The target is a RimI-like ribosomal protein S18 acetylase from Bacillota: MLNKDLPYCDIIMKADAKVATNHKILTLPEGYSYKMYEDGDEEHWIEIEYSVHEFESKEKARDYFNRVFMPYKDTLPKRMCFILDENKNYVATSSAWFKNSKERYYAVLHWVSTSPSAQGKGLGRAIVTYALSKFKETDPEEKEIFLHTQTWSYKAVGLYGKLGFKITELPLLDSATDPKAYEVLKKVMHPKHYELII

The starting design is a 78-residue minibinder: MKLSPRVKEIMRRYYKEFREEMGLPPHDDVVYLALEDLVRLALAGESLSSSIGRKYGLSEEEIRAAERYAREVAREAR

Computed backbone of the complex, before any changes:
């Protein structure tokens, strides 16, 4: 759940891969299941991301998918994760992803999204731990896992802290931690959770 | 050419403005790398090339905006 009353500040976090990728895979509610990408599932990814307002239109979501994911389509069955509800609807997604610049490769947890109709069932934590576990196969040599988040989702920041993530000053290609993020988080997070992420 | 950390910091700020103007989400590294290539050309004093934007699959509107922002990055970096 986003708190848009807060100043928006970008946050980059990183974790030791051995810590972040070895959390227990959570048992889902009855009838729910984990699923890895299969051909055609891009439509379900688009629906989820549009439903959470990540994109202005499904066309823009499709453009993003085609730009970012399709060049590596052969890896998606091992990287792109979903949760299905009891009726086989796709309701959450996250991916064991990466960014690759000319200077450095990063193992990066891609956006965590849960359809509005399925929120409040612990699916965010479930899909994150599941996707993180996939890095053991996809990026076994990488010692650190990165992610990008922001202050409007400070509850997710708390979750990432419990999973071993801390804020980093290292830029993650297109983004870097806003120095103002610390004071915003300190005001809204429980001190015990804030201590974990610094 | 290799961009300095200072240029990259300036570039990330203008990239955020570019994304917001075009309605593009964060974490779109293909779009970011297109802007980076344009910044390299602008800093070298070379003519900006729309072929870079097409190489990365940007729309004509997105290409024009990326070129504008690349010039702003180069100007601030001087």
């Amino acid at each position: 759940m986003l708190n848009k009353d807060l100043p928006y500040c970008d946050i980059i976090m990183k974790a030791d891969a051995k810590v972040a990728t070895n959390h227990k895979i959570l048992t889902l509610p009855e009838g729910y299941s984990y699923k890895m990408y299969e051909d055609g599932d891009e439509e379900h990814w688009i629906e989820i991301e549009y439903s959470v307002h990540e994109f202005e239109s499904k066309e823009k979501a499709r453009d993003y998918f085609n730009r970012v994911f399709m060049p590596y389509k052969d890896t998606l069955p091992k990287r792109m994760c979903f949760i299905l509800d009891e009726n086989k609807n796709y309701v959450a997604t996250s991916s064991a992803w990466f960014k690759n610049s000319k200077e450095r490769y990063y193992a990066v947890l891609h956006w965590v999204s849960t359809s509005p109709s399925a929120q409040g069932k612990g699916l965010g934590r479930a899909i994150v731990t599941y996707a993180l576990s996939k890095f053991k196969e996809t990026d076994p040599e990488e010692k650190e896992i990165f992610l990008h988040t922001q202050t409007w989702s400070y509850k997710a920041v708390g979750l990432y802290g419990k999973l071993g993530f801390k804020i980093t000053e290292l830029p993650l290609l297109d983004s870097a931690t806003d120095p103002k993020a610390y004071e915003v988080l300190k005001k809204v997070m429980h001190p015990k959770h804030y201590e974990l992420i610094i | 050419m290799k961009l300095s950390p200072r240029v990259k910091e300036i570039m990330r700020r203008y990239y955020k403005e570019f994304r917001e103007e075009m309605g593009l989400p964060p974490h779109d590294d293909v779009v970011y790398l297109a802007l980076e290539d344009l910044v390299r050309l602008a800093l070298a004093g070379e003519s900006l090339s729309s072929s870079i934007g097409r190489k990365y699959g940007l729309s004509e509107e997105e290409i024009r905006a990326a070129e504008r922002y690349a010039r702003e990055v180069a100007r601030e970096a001087r």

On the target, the site combines a helix bearing Lys60, Tyr64, Arg67 and Val68, strand residues including Asp10, Lys99 and His148, and loops that supply Phe55, Glu103, Trp111 and the stretch from Pro171 to Ala176. The binder meets it mainly with helices 1 and 2 and the loop connecting them. The structures described here, and the effects of every edit, are computed rather than measured.

## Trial 1

Q: What do M11A, Y15F and M22A, all in helix 1, do to the starting design?

A: They are predicted to improve binding, and this variant becomes the incumbent, the best design so far and the base for further edits. Binder position 11 has no steady contact either way, Phe15 lies against target Asp174 as tyrosine did, and Ala22 keeps a backbone hydrogen bond to target Lys60. These unchanged contacts do not explain the gain.

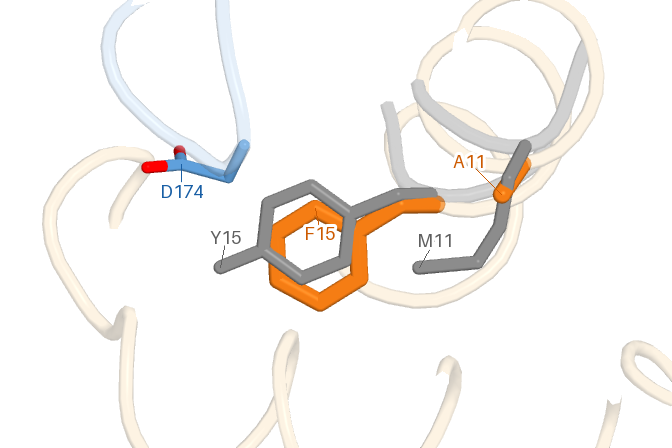
Y15F and M11A are shown with target Asp174, with old side chains gray, new ones orange and target residues blue. Here and below, any dashes link polar atoms that lie close in one sampled model; the discussion ignores those that don't recur across predictions.

## Trial 2

Q: How does L33E in helix 2 fare?

A: It ranks worse. Leucine rests on target Leu173, whereas glutamate only grazes target Asn100. Losing a hydrophobic pairing probably outweighs the contacts gained elsewhere.

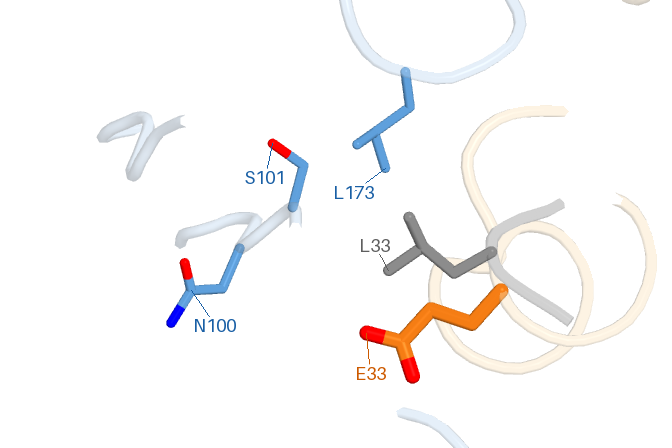
L33E is shown with target Asn100, Ser101 and Leu173.

## Trial 3

Q: What follows from K8H in helix 1, L24I in the connecting loop and E62D in helix 4?

A: The modelled interaction gets much weaker. Binder position 8 loses its salt bridge to target Glu103, position 24 stays peripheral, and Asp62 pairs with target Lys60. The lost bridge may matter more than the new ones, but the edits cannot be separated.

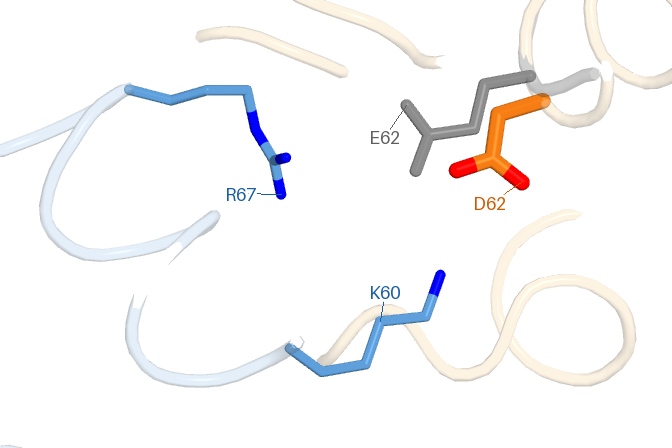
E62D appears with target Lys60 and Arg67.

## Trial 4

Q: What about F15V in helix 1 with L24Y in the loop?

A: The pair ranks far worse. In the incumbent, Phe15 lies against target Asp174 and Leu24 brushes target Arg67. The variant cannot be placed reliably, so lost packing and added bulk are only possible causes.

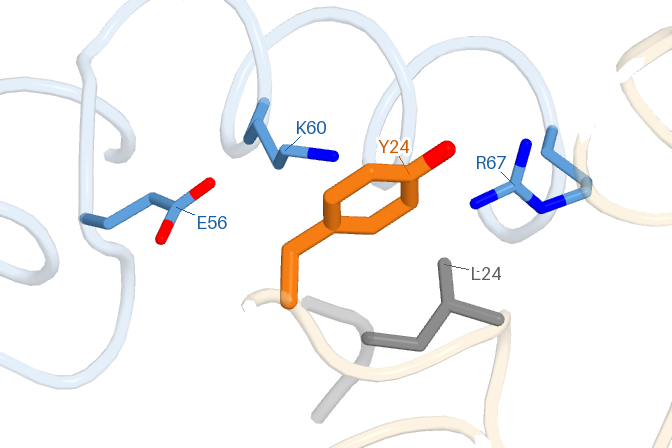
L24Y is laid onto the earlier pose, with target Glu56, Lys60 and Arg67.

## Trial 5

Q: How do the neighbouring loop edits H27F and D28N compare with the incumbent?

A: They are predicted to impair binding greatly. Binder Phe27 still contacts target Trp111 and His148, but its ring cannot make histidine's hydrogen bond to His148. Neutral Asn28 gives up the salt bridge to target Arg67 and the packing on Tyr64. Similar shape apparently cannot replace this polar chemistry.

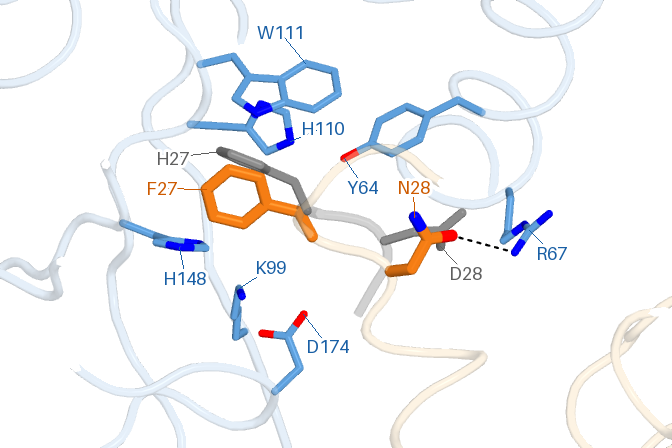
H27F and D28N are shown with target residues including Tyr64, Arg67, Trp111 and His148.

## Trial 6

Q: What does L33S do in helix 2?

A: The modelled interaction weakens. The small, polar serine loses target Leu173 and finds no steady partner. As with glutamate, the missing hydrophobic contact is the likely cost.

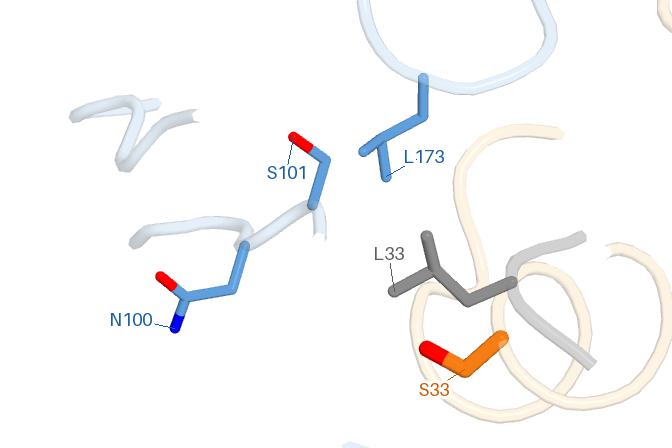
L33S appears with target Asn100, Ser101 and Leu173.

## Trial 7

Q: Where does G23Y in the loop, with V30W in helix 2, rank?

A: It ranks far worse, with no dependable placement on the target. The incumbent's Gly23 skims target Lys60, and its Val30 sits against target Arg67. Either large ring might crowd the interface.

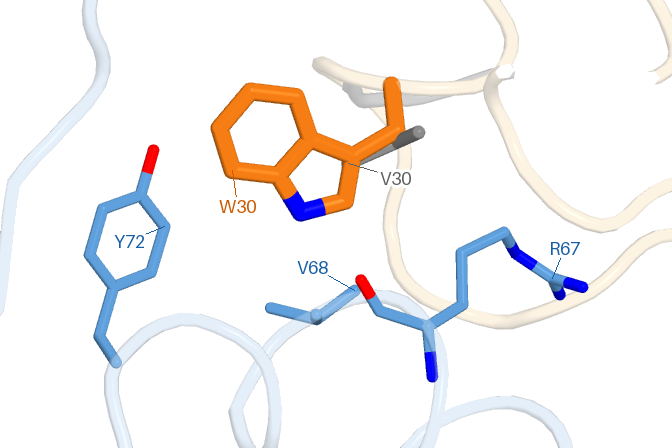
V30W is laid onto the earlier pose, with target Arg67, Val68 and Tyr72.

## Trial 8

Q: What is the effect of R12L in helix 1?

A: This single edit is predicted to impair binding sharply. Arginine lies along target Pro171, Asp174 and Ser175, while leucine reaches only the last two. Both length and positive charge near Asp174 plausibly count.

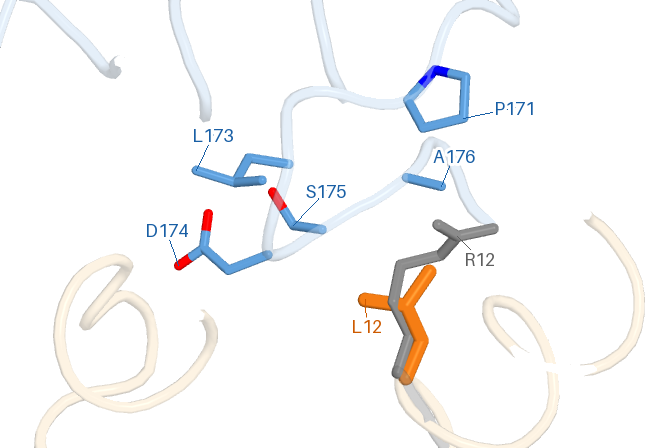
R12L is shown with target Pro171 and Leu173 through Ala176.

## Trial 9

Q: What happens with K8Y and F15Y in helix 1, plus H27Q in the loop?

A: The design ranks worse. Binder Tyr8 loses the salt bridge to target Glu103, while Tyr15 stays against target Asp174. Binder Gln27 gains hydrogen bonds to target Leu172, Asp174 and Ser175, but loses the one to His148 and the packing on Trp111. Extra hydrogen bonds do not guarantee a better prediction.

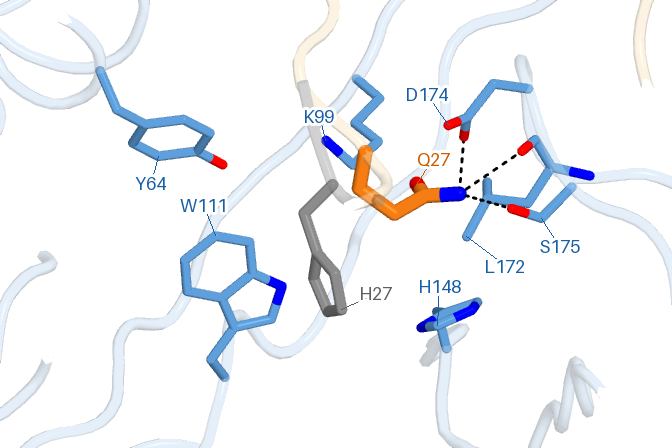
H27Q appears with target residues including Trp111, His148, Leu172, Asp174 and Ser175.

## Trial 10

Q: Which way does R40F in helix 2 move the design?

A: The modelled interaction gets weaker. The edit removes a positive charge close to target Lys102, which might seem helpful, and phenylalanine makes no lasting contact. The contacts leave this result unexplained.

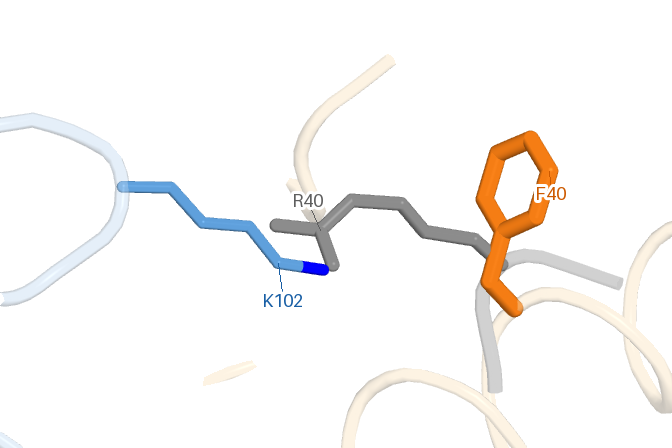
R40F is shown with target Lys102.

## Trial 11

Q: What comes of H27Y in the loop and V31D in helix 2?

A: They rank far worse, and the binder's position becomes uncertain. Tyrosine may fit poorly where histidine meets target Trp111 and His148, or aspartate may be a poor substitute for valine against target Arg67, despite its complementary charge.

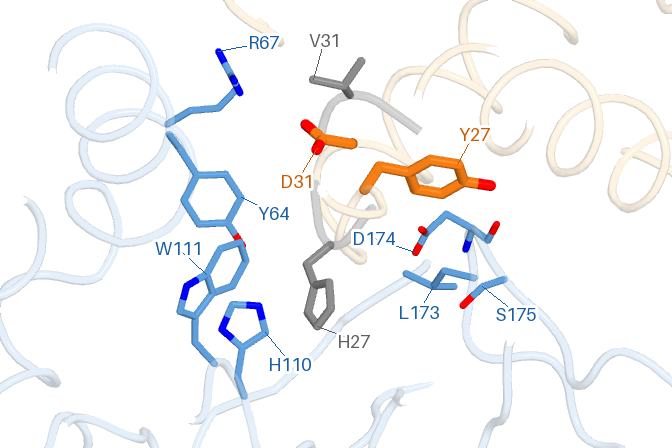
H27Y and V31D are laid onto the earlier pose, with target residues including Tyr64, Arg67 and Trp111.

## Trial 12

Q: How do P25S in the loop and E67Q in helix 4 fare?

A: The modelled interaction gets stronger, and both edits join the incumbent. Binder Ser25 keeps proline's contacts with target Phe55 and Tyr64 but leaves Trp111. Binder position 67 has no steady partner before or after. A salt bridge appears between binder Arg19 and target Asp10 and may contribute, though neither edit can be credited alone.

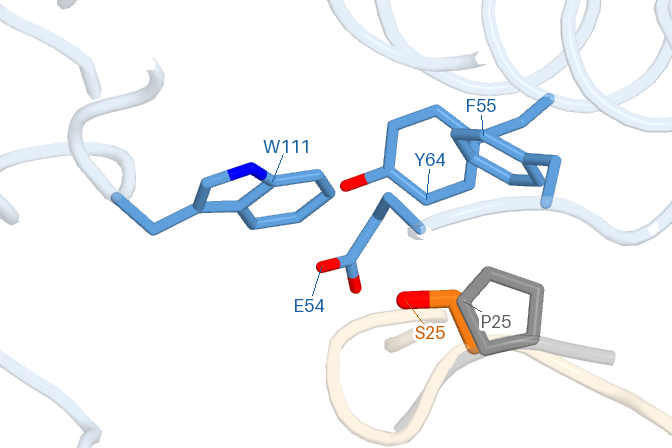
P25S appears with target Glu54, Phe55, Tyr64 and Trp111.

## Trial 13

Q: What does V30Q in helix 2 do to this incumbent?

A: It is predicted to impair binding severely, leaving no reliable bound arrangement. Valine nestles against target Arg67 and Val68. Together with the tryptophan variant, this suggests a spot suited to a compact, nonpolar side chain.

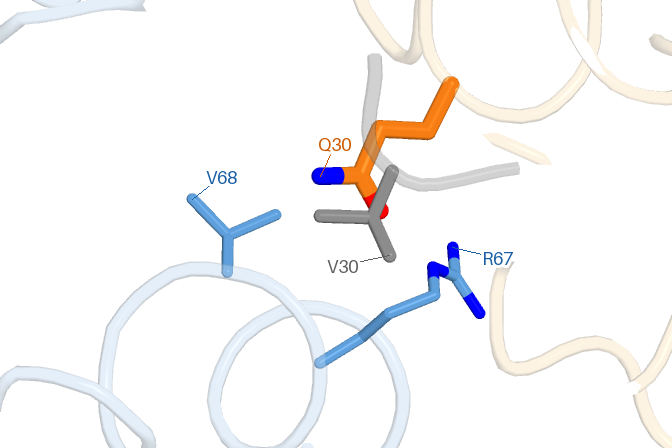
V30Q is shown with target Arg67 and Val68.

## Trial 14

Q: What about R12P in helix 1 with Y32F in helix 2?

A: The pair ranks worse. Proline only grazes target Asp174, losing arginine's broad packing and its hydrogen bond to the backbone of target Leu173, and it may also distort the helix. Binder Phe32 keeps tyrosine's contacts with target Leu173 and Asp174, so position 12 is the likelier cause.

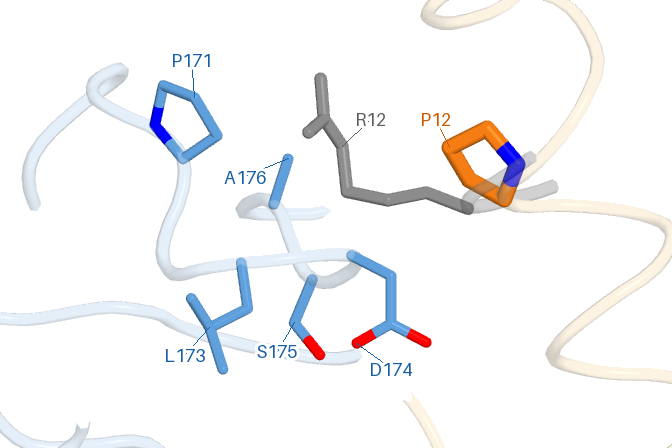
R12P appears with target Pro171 and Leu173 through Ala176.

## Trial 15

Q: What results from L3R near the amino terminus, R19H in helix 1 and Y32K in helix 2?

A: The modelled interaction becomes far weaker, and the binder sits differently. Its position 3 loses a faint contact with target Glu103, and its His19 leaves target Asp10 for Lys4 and Trp152. Binder Lys32 abandons target Leu173 and Asp174 for Tyr8 and Asp10. The new contacts apparently do not compensate for the old.

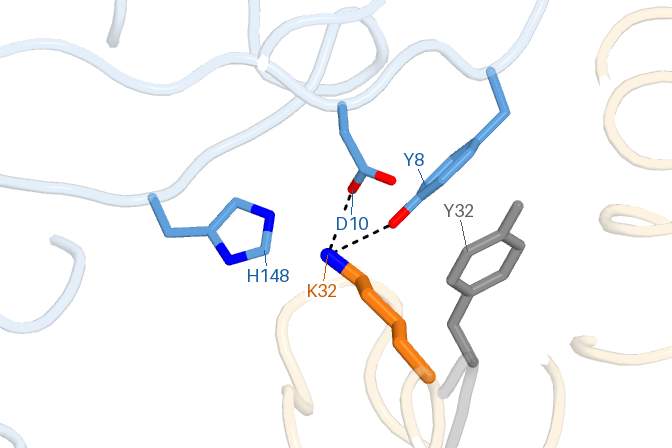
Y32K is shown with target Tyr8, Asp10 and His148, with the old binder laid onto the new pose.

## Trial 16

Q: Where do F15H in helix 1 and S25I in the loop leave the design?

A: It ranks far worse, with no trustworthy placement. Histidine is more polar than the phenylalanine against target Asp174, and branched isoleucine may crowd target Phe55 and Tyr64, where serine and proline both fit. Either could be responsible.

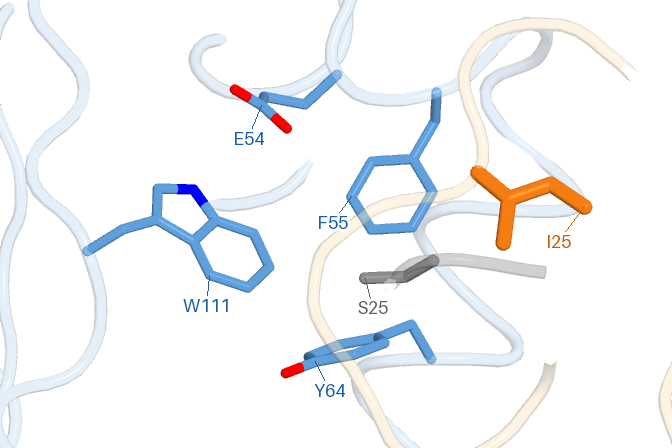
S25I appears with target Glu54, Phe55, Tyr64 and Trp111.

## Trial 17

Q: What is the effect of V31A in helix 2?

A: It is predicted to improve binding and is kept. Alanine gives up valine's contact with target Arg67, but binder Leu58 now meets that residue, and binder Glu62 forms a salt bridge with target Lys60. Binder Arg40 also no longer sits close to target Lys102. The smaller side chain may let the binder settle more favorably.

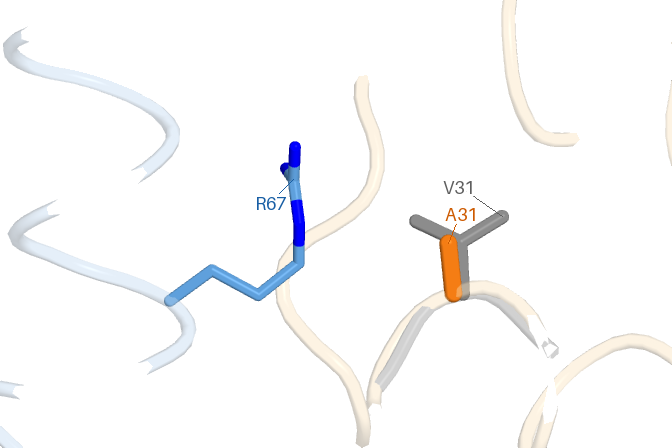
V31A is shown with target Arg67.

## The final design

The best design carries M11A, Y15F, M22A, P25S, V31A and E67Q, ranks far better than the start and has a confidently predicted interface: MKLSPRVKEIARRYFKEFREEAGLSPHDDVAYLALEDLVRLALAGESLSSSIGRKYGLSEEEIRAAQRYAREVAREAR

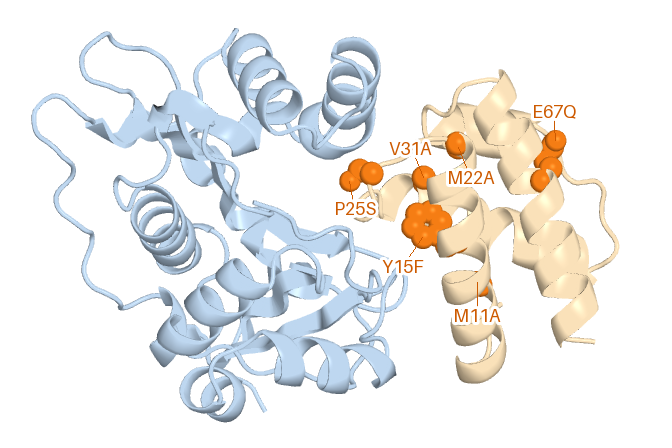
The final complex has the target in pale blue, the binder in pale orange and side chains that differ from the start as orange spheres.

Against this target, the predictions favor a long, positive binder Arg12 along the target's Pro171 to Ser175 loop, a compact Val30 against target Arg67 and Val68, a hydrophobic Leu33 on target Leu173, and a small alanine at binder position 31. They also prefer binder Arg40 to phenylalanine, for unclear reasons.

With less certainty, because the edits come in groups, they favor aromatic rings at binder positions 15 and 32, a small residue at 25, and His27 beside target Trp111 and His148. The same caution applies to salt bridges from binder Lys8, Arg19 and Asp28 to target Glu103, Asp10 and Arg67, respectively. They argue against shortening binder Arg12, putting polar side chains at 30 or 33, and adding bulk to the connecting loop.